# Side-chain replacements in a nanobody against a DUF1236 protein

The target was a DUF1236 domain-containing protein from Hyphomicrobiales.

Target sequence: MSRSSVRAVPNVNFAVRVGTAIPRSVSLHPLPPAILTVVPAYRGLQFILVGDDIVIIDPDTYEIVDVIPA

Starting nanobody, numbered sequentially along the chain: ELQLVESGGGLVQAGGSLTVSCAASGSSFSIADMGWSRQAPGKERELVAEIFIDGSTSYADTVKGRFTISRDNAKNTLYLQMNSLKPEDTAMYYCAALPFSRSTGGGFLYWGQGTQVTVSG

Here is the predicted structure of the unmutated complex.
Amino acid sequence: MSRSSVRAVPNVNFAVRVGTAIPRSVSLHPLPPAILTVVPAYRGLQFILVGDDIVIIDPDTYEIVDVIPA
Amino acid sequence: ELQLVESGGGLVQAGGSLTVSCAASGSSFSIADMGWSRQAPGKERELVAEIFIDGSTSYADTVKGRFTISRDNAKNTLYLQMNSLKPEDTAMYYCAALPFSRSTGGGFLYWGQGTQVTVSG
Repeated sequence: MSRSSVRAVPNVNFAVRVGTAIPRSVSLHPLPPAILTVVPAYRGLQFILVGDDIVIIDPDTYEIVDVIPA
Repeated sequence: ELQLVESGGGLVQAGGSLTVSCAASGSSFSIADMGWSRQAPGKERELVAEIFIDGSTSYADTVKGRFTISRDNAKNTLYLQMNSLKPEDTAMYYCAALPFSRSTGGGFLYWGQGTQVTVSG
């Protein structure tokens, strides 16, 4: 399958942990639909990359919901 | 980051069956495409089977109907069930993974050390 390249967020100045509110200026990316078949709880959420970590974000609150090393 | 450790290899007679396993440590197992590749002495590494995040699978023609890839996301374990084994299946078998957020231009990013399968007779 082809994959779009997502770039890591530069110059992170916030704590990368569940509950952190991140700046609204950070661009969020949609999760591939296949992810929802394995993690339905992520429906409606988006992600960013910090280094190689996948950081799951609630797009309404801009809070970190989960952090996945990848 | 995924660390991958294969096990279950060994010596088996032609016509026999064997399951090899790949234990993953790390958080990204369920969000990775995964696969098995093999390399026999003096030959290039060959992709044997893939299982995608959505559960769909793909197999090399040389193993179709004989091998089955599966995964258990609760145990972070990938399996390859090998039936009707032939001497030409003798190889080092490698587990491999590519999380959805990573790109390599093709192929897998993380690899295990391999487990040896030897088919005699």

All structures and effects on binding were computed from predicted interfaces, and none was measured.

Step 1. Given Ser28 to Thr, the variant was expected to fall short of the starting design, which remained the baseline. Ser28, in the binder's CDR1 loop, had rested against target Ala70. Threonine kept the hydroxyl and added a methyl, but the complex was modelled too uncertainly to show why that mattered.

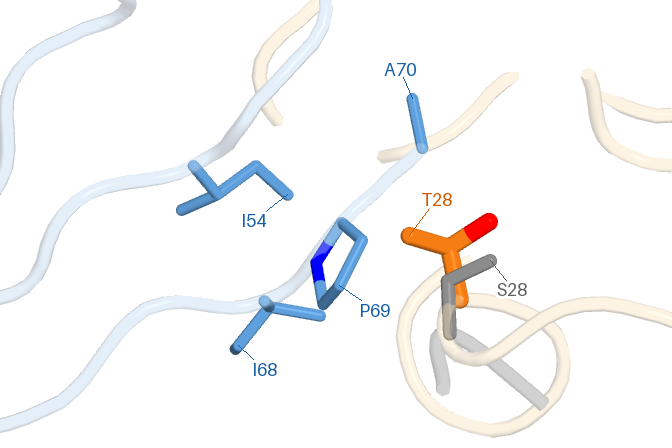
Ser28 to Thr near target Ile68, Pro69 and Ala70, with the old side chain gray, the new one orange and target residues blue. The close-ups each come from a single predicted structure, whose polar contacts are dashed; the text follows the consensus of the predictions, so the two can differ.

Step 2. The Ser27 to Leu variant was predicted to gain affinity and became the baseline. The CDR1 serine had lain against target Ile68, whereas leucine only grazed Pro69 and Ala70. Binder Ser28 lost its contact with Ala70, but in CDR3, Ser101 and Arg102 gained packing against target Leu49 and Asp52, respectively. The benefit may therefore have been indirect.

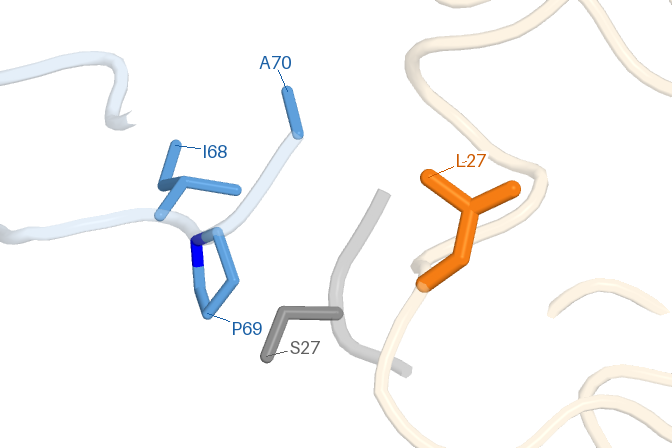
Ser27 to Leu near target Ile68, Pro69 and Ala70.

Step 3. There was reason to expect that Ser30 to Arg made binding weaker, and it was set aside. In CDR1, serine had skimmed target Ile35, Val38 and Val39, and the longer arginine settled against both valines. However, binder Arg102 lost its packing against target Asp52 and Ala70, which possibly outweighed the local gain.

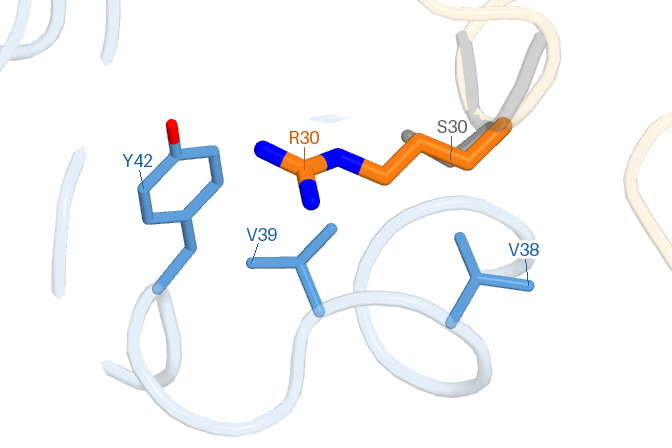
Ser30 to Arg near target Val38, Val39 and Tyr42.

Step 4. Ile31 to Leu yielded a much looser binder in the predictions and was dropped. This CDR1 isoleucine had pressed against Ile35 in a target helix, while the variant could not be placed reliably. Since the two side chains are equal in size and similarly hydrophobic, the position of the branch probably mattered.

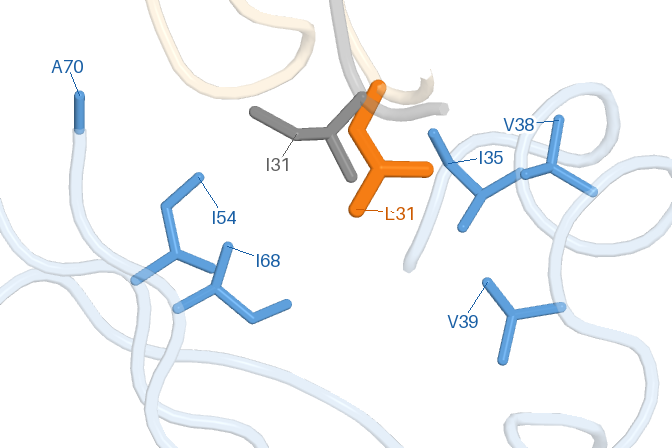
Ile31 to Leu near target Ile35, Val38, Val39 and Ile68.

Step 5. Carrying Gly106 to Leu, the binder was predicted to attach far less firmly, so glycine stayed. This CDR3 residue had only brushed target Met1, and no dependable binding arrangement emerged with leucine. The loop may have had no room for a side chain there.

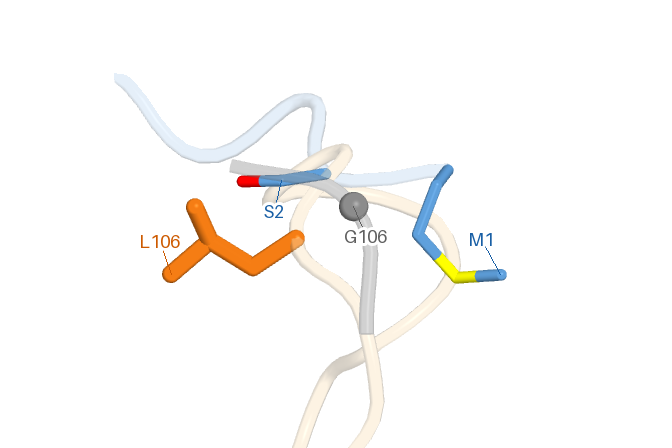
Gly106 to Leu, overlaid on the baseline's pose, near target Met1 and Ser2.

Step 6. Given Gly106 to Val, the variant was expected to fall far short of the baseline and was discarded. Glycine's light touch on target Met1 again gave way to an uncertain complex. Both results suggested that the loop needed glycine's small size or backbone freedom.

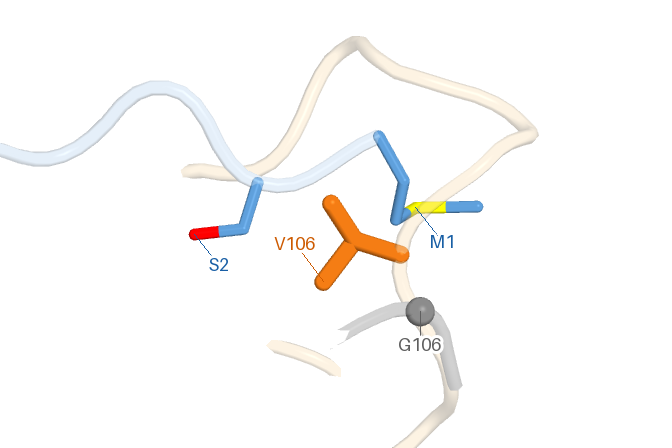
Gly106 to Val, overlaid on the baseline's pose, near target Met1 and Ser2.

Step 7. The Leu98 to Ile variant was predicted to lose much of its affinity and was not kept. In the baseline, this CDR3 leucine had leaned on target Met1. The new contacts could not be established, but moving the branch closer to the backbone may have crowded the base of the loop.

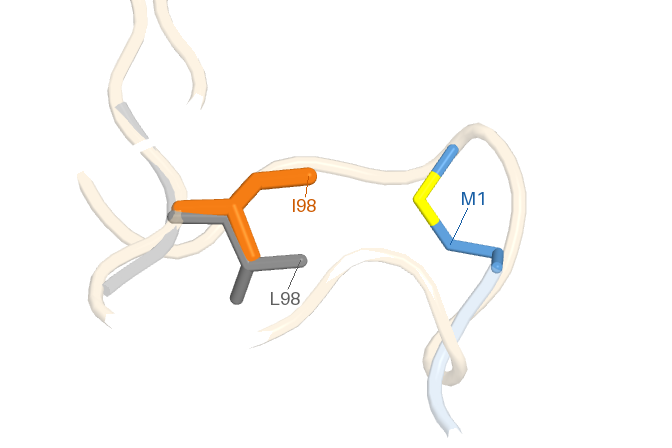
Leu98 to Ile, overlaid on the baseline's pose, near target Met1.

Step 8. There was reason to expect that Ala32 to Ser made binding stronger, and it joined Leu27 in the baseline. Neither residue at this CDR1 position touched the target consistently. Elsewhere, binder Leu27, Ser28 and Ile53 gained packing against target Pro69, Ala70 and Val38, respectively. The added hydroxyl may have adjusted how the loops sat.

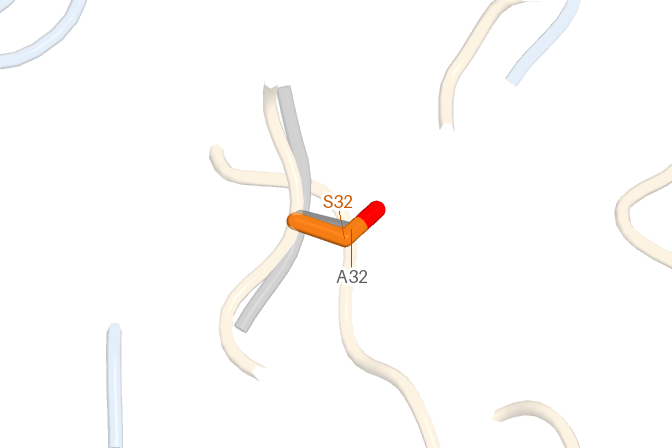
Ala32 to Ser, with no target residue close enough to be drawn.

Step 9. Ile53 to Phe yielded a binder modelled as far looser, so isoleucine stayed. From CDR2, it had fitted against Ala34, Ile35 and Val38 on the target helix. Phenylalanine left the docking unresolved, perhaps because a large, rigid ring suited this aliphatic patch poorly despite being hydrophobic.

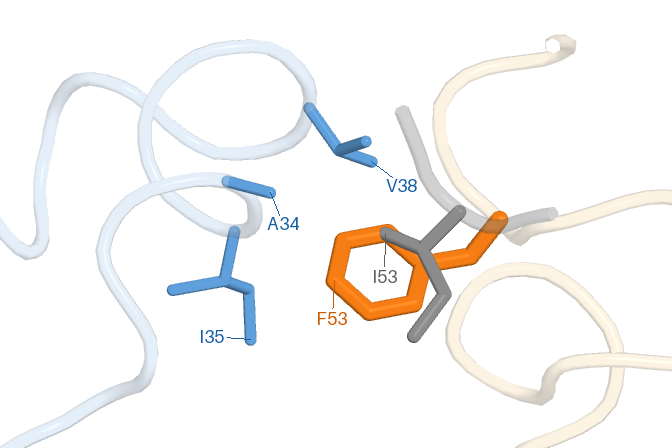
Ile53 to Phe near target Ala34, Ile35 and Val38.

Step 10. Carrying Gly107 to Leu, the binder was expected to attach much less firmly, and the baseline stood. This CDR3 glycine had made only a glancing contact with target Met1, and the variant had no trustworthy placement. As at position 106, added bulk may have disturbed the loop's shape.

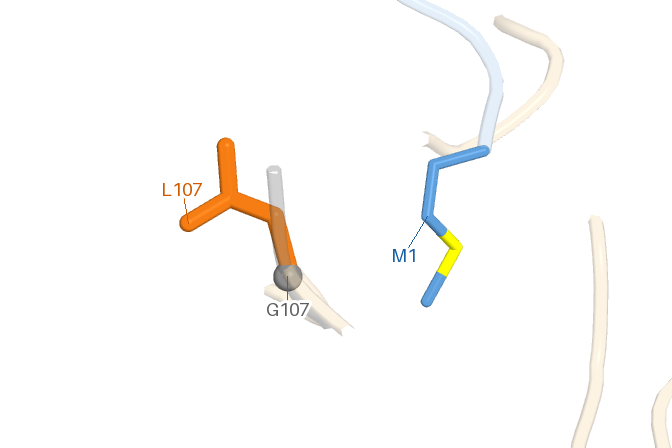
Gly107 to Leu, overlaid on the baseline's pose, near target Met1.

Step 11. Given Ser103 to Leu, the variant was expected to bind far more weakly than the baseline and was dropped. The CDR3 serine had lightly touched target Arg3 and Ser4. Leucine's contacts were uncertain, but a bulky side chain unable to hydrogen-bond was plausibly a poor match for those polar neighbours.

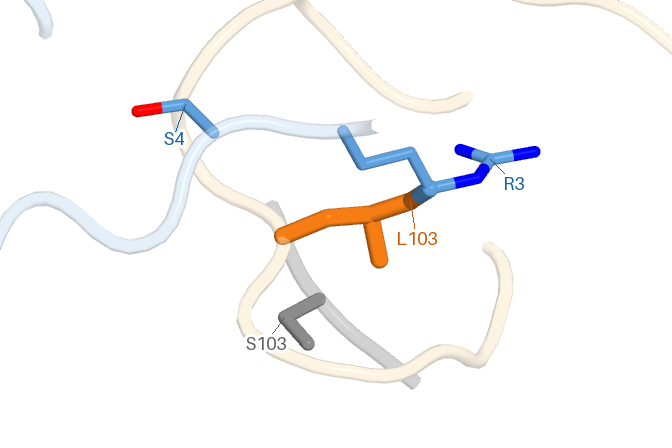
Ser103 to Leu near target Arg3 and Ser4.

Step 12. The Leu109 to Pro variant was predicted to lose affinity sharply and was discarded. Leucine's marginal contact with target Ala70 hardly explained this, and the new complex was poorly defined. Proline restricts the backbone and lacks an amide hydrogen, so it may have distorted CDR3.

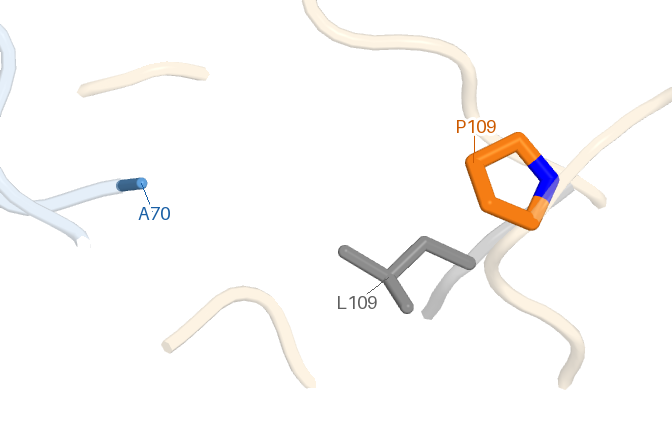
Leu109 to Pro near target Ala70.

Step 13. There was reason to expect that Asp33 to Asn made binding much weaker, so aspartate stayed. This CDR1 residue had hydrogen-bonded to the backbone and side chain of target Ser2, and in the starting design it had formed a salt bridge with Arg3. Asparagine, similar in shape but neutral, gave no reliable complex, suggesting that the carboxylate mattered.

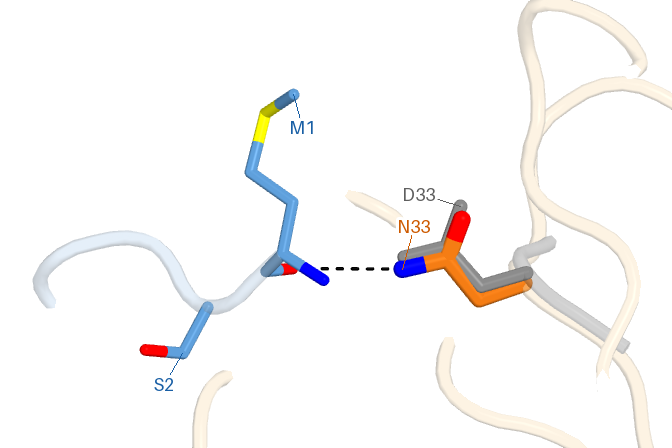
Asp33 to Asn near target Met1 and Ser2.

Step 14. Asp33 to Ile yielded a far looser predicted binder and was set aside. Isoleucine's side chain could not reproduce the hydrogen bonds to target Ser2, and the variant's placement was doubtful. The losses with both polar and hydrophobic replacements pointed to a need for aspartate's charged group.

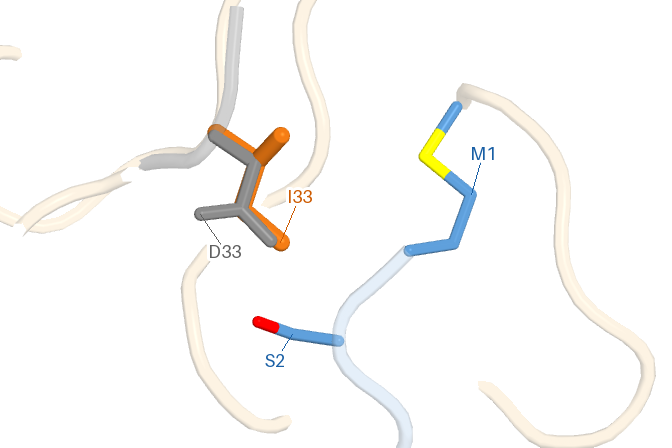
Asp33 to Ile, overlaid on the baseline's pose, near target Met1 and Ser2.

Step 15. Carrying Phe108 to Gln, the binder was predicted to hold the target far less firmly, and the baseline stood. The CDR3 ring had packed against target Met1, a common pairing of aromatic and sulfur-bearing side chains. Glutamine gave no convincing arrangement, possibly because that contact or the loop itself needed a hydrophobic surface.

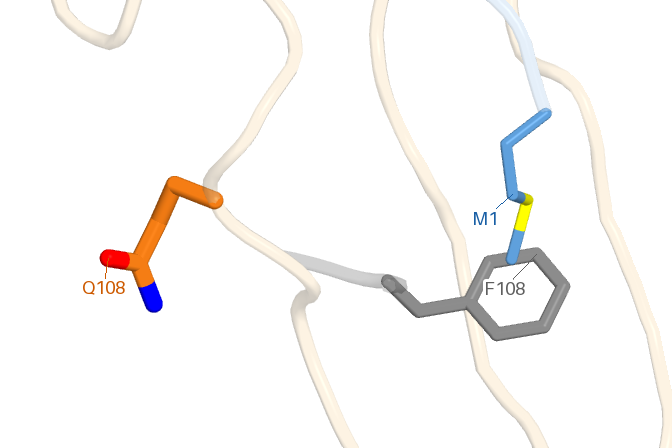
Phe108 to Gln, overlaid on the baseline's pose, near target Met1.

Step 16. Given Ser28 to Thr, now alongside Leu27 and Ser32, the variant was expected to fall short of the baseline and was dropped. Threonine kept the contact with target Ala70 and added a hydrogen bond to the Pro69 backbone. However, binder Leu27 shifted from Pro69 to Ile68, while binder Ile31 and Ile53 lost contact with target Ile68 and Val38, respectively. The new bond apparently did not repay the lost packing.

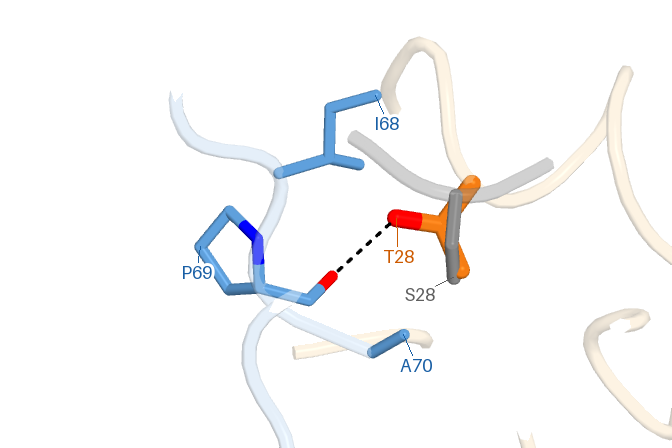
Ser28 to Thr near target Ile68, Pro69 and Ala70.

Step 17. The Ser30 to Arg variant, now including Ser32, was predicted to gain affinity and became the baseline. Serine had only grazed target Val38, whereas arginine lay against Val39, presumably through its aliphatic stem. Unlike in step 3, no contact was lost elsewhere, which suggested that Ser32 helped the binder accommodate it.

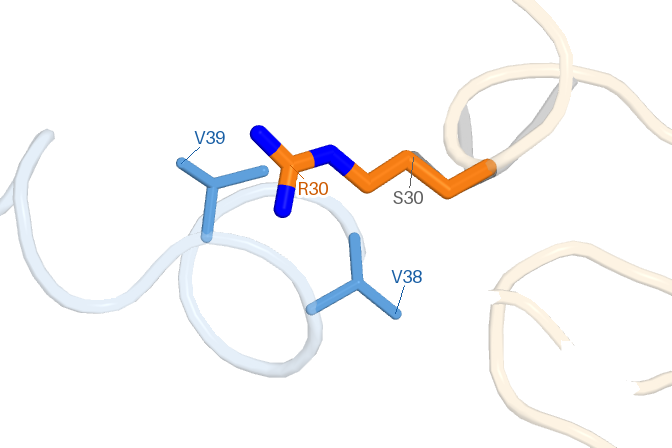
Ser30 to Arg near target Val38 and Val39.

Step 18. There was reason to expect that Thr104 to Asp made binding much weaker, and it was not kept. The CDR3 threonine had no consistent target contact, and aspartate scarcely reached target Ser2. Binder Glu1 lost its backbone hydrogen bond with target Pro69, and binder Arg102 lost its packing against Asp52 and Ala70. The added charge may have shifted the loop.

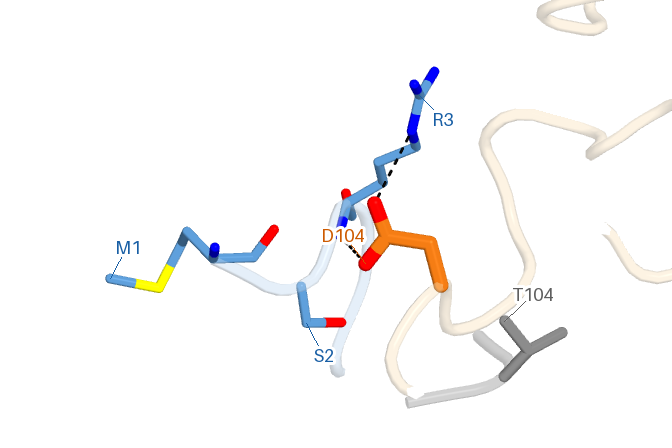
Thr104 to Asp, with the old binder overlaid on the new pose, near target Met1, Ser2 and Arg3.

The best design overall combined Ser27 to Leu, Ser30 to Arg and Ala32 to Ser. It ranked far above the start in predicted binding, and its interface was modelled with confidence.

Final sequence: ELQLVESGGGLVQAGGSLTVSCAASGLSFRISDMGWSRQAPGKERELVAEIFIDGSTSYADTVKGRFTISRDNAKNTLYLQMNSLKPEDTAMYYCAALPFSRSTGGGFLYWGQGTQVTVSG

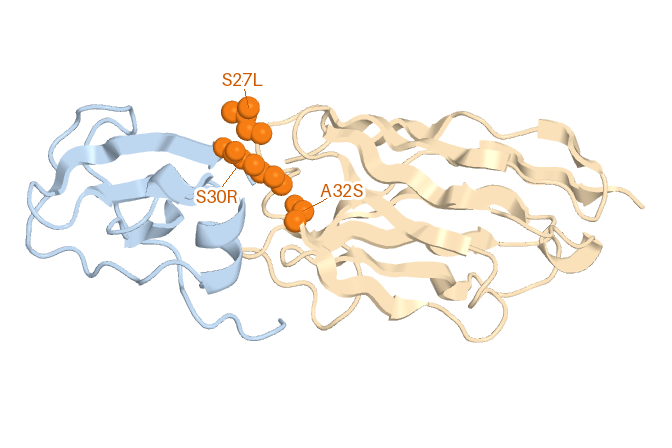
The final complex, with the target pale blue, the binder pale orange and side chains that differ from the start as orange spheres.

The predictions favored closely fitted hydrophobic side chains against the target's helix and strands. Binder Ile31 met target Ile35 and Ile68, and binder Ile53 covered Ala34, Ile35 and Val38. In CDR3, Phe100 lay against target Pro32, Ile35, Phe47 and Ile54. Binder Arg102 formed a salt bridge with target Asp52 and, like binder Tyr110, hydrogen-bonded to the Ala70 backbone. These three CDR3 residues were never varied, so their importance was inferred from contacts alone.

In CDR1, the predictions preferred leucine at 27, small serines at 28 and 32, and aspartate at 33, with arginine at 30 helping only once Ser32 was present. They also favored keeping binder Leu98 and Phe108, although these, like Asp33, had no steady target contact in the final model. They argued against altered branching at 31 or 98, an aromatic ring at 53, hydrophobic bulk at Ser103, Gly106 or Gly107, aspartate at 104 and proline at 109. A new local contact was favored mainly when the rest of the interface kept its fit.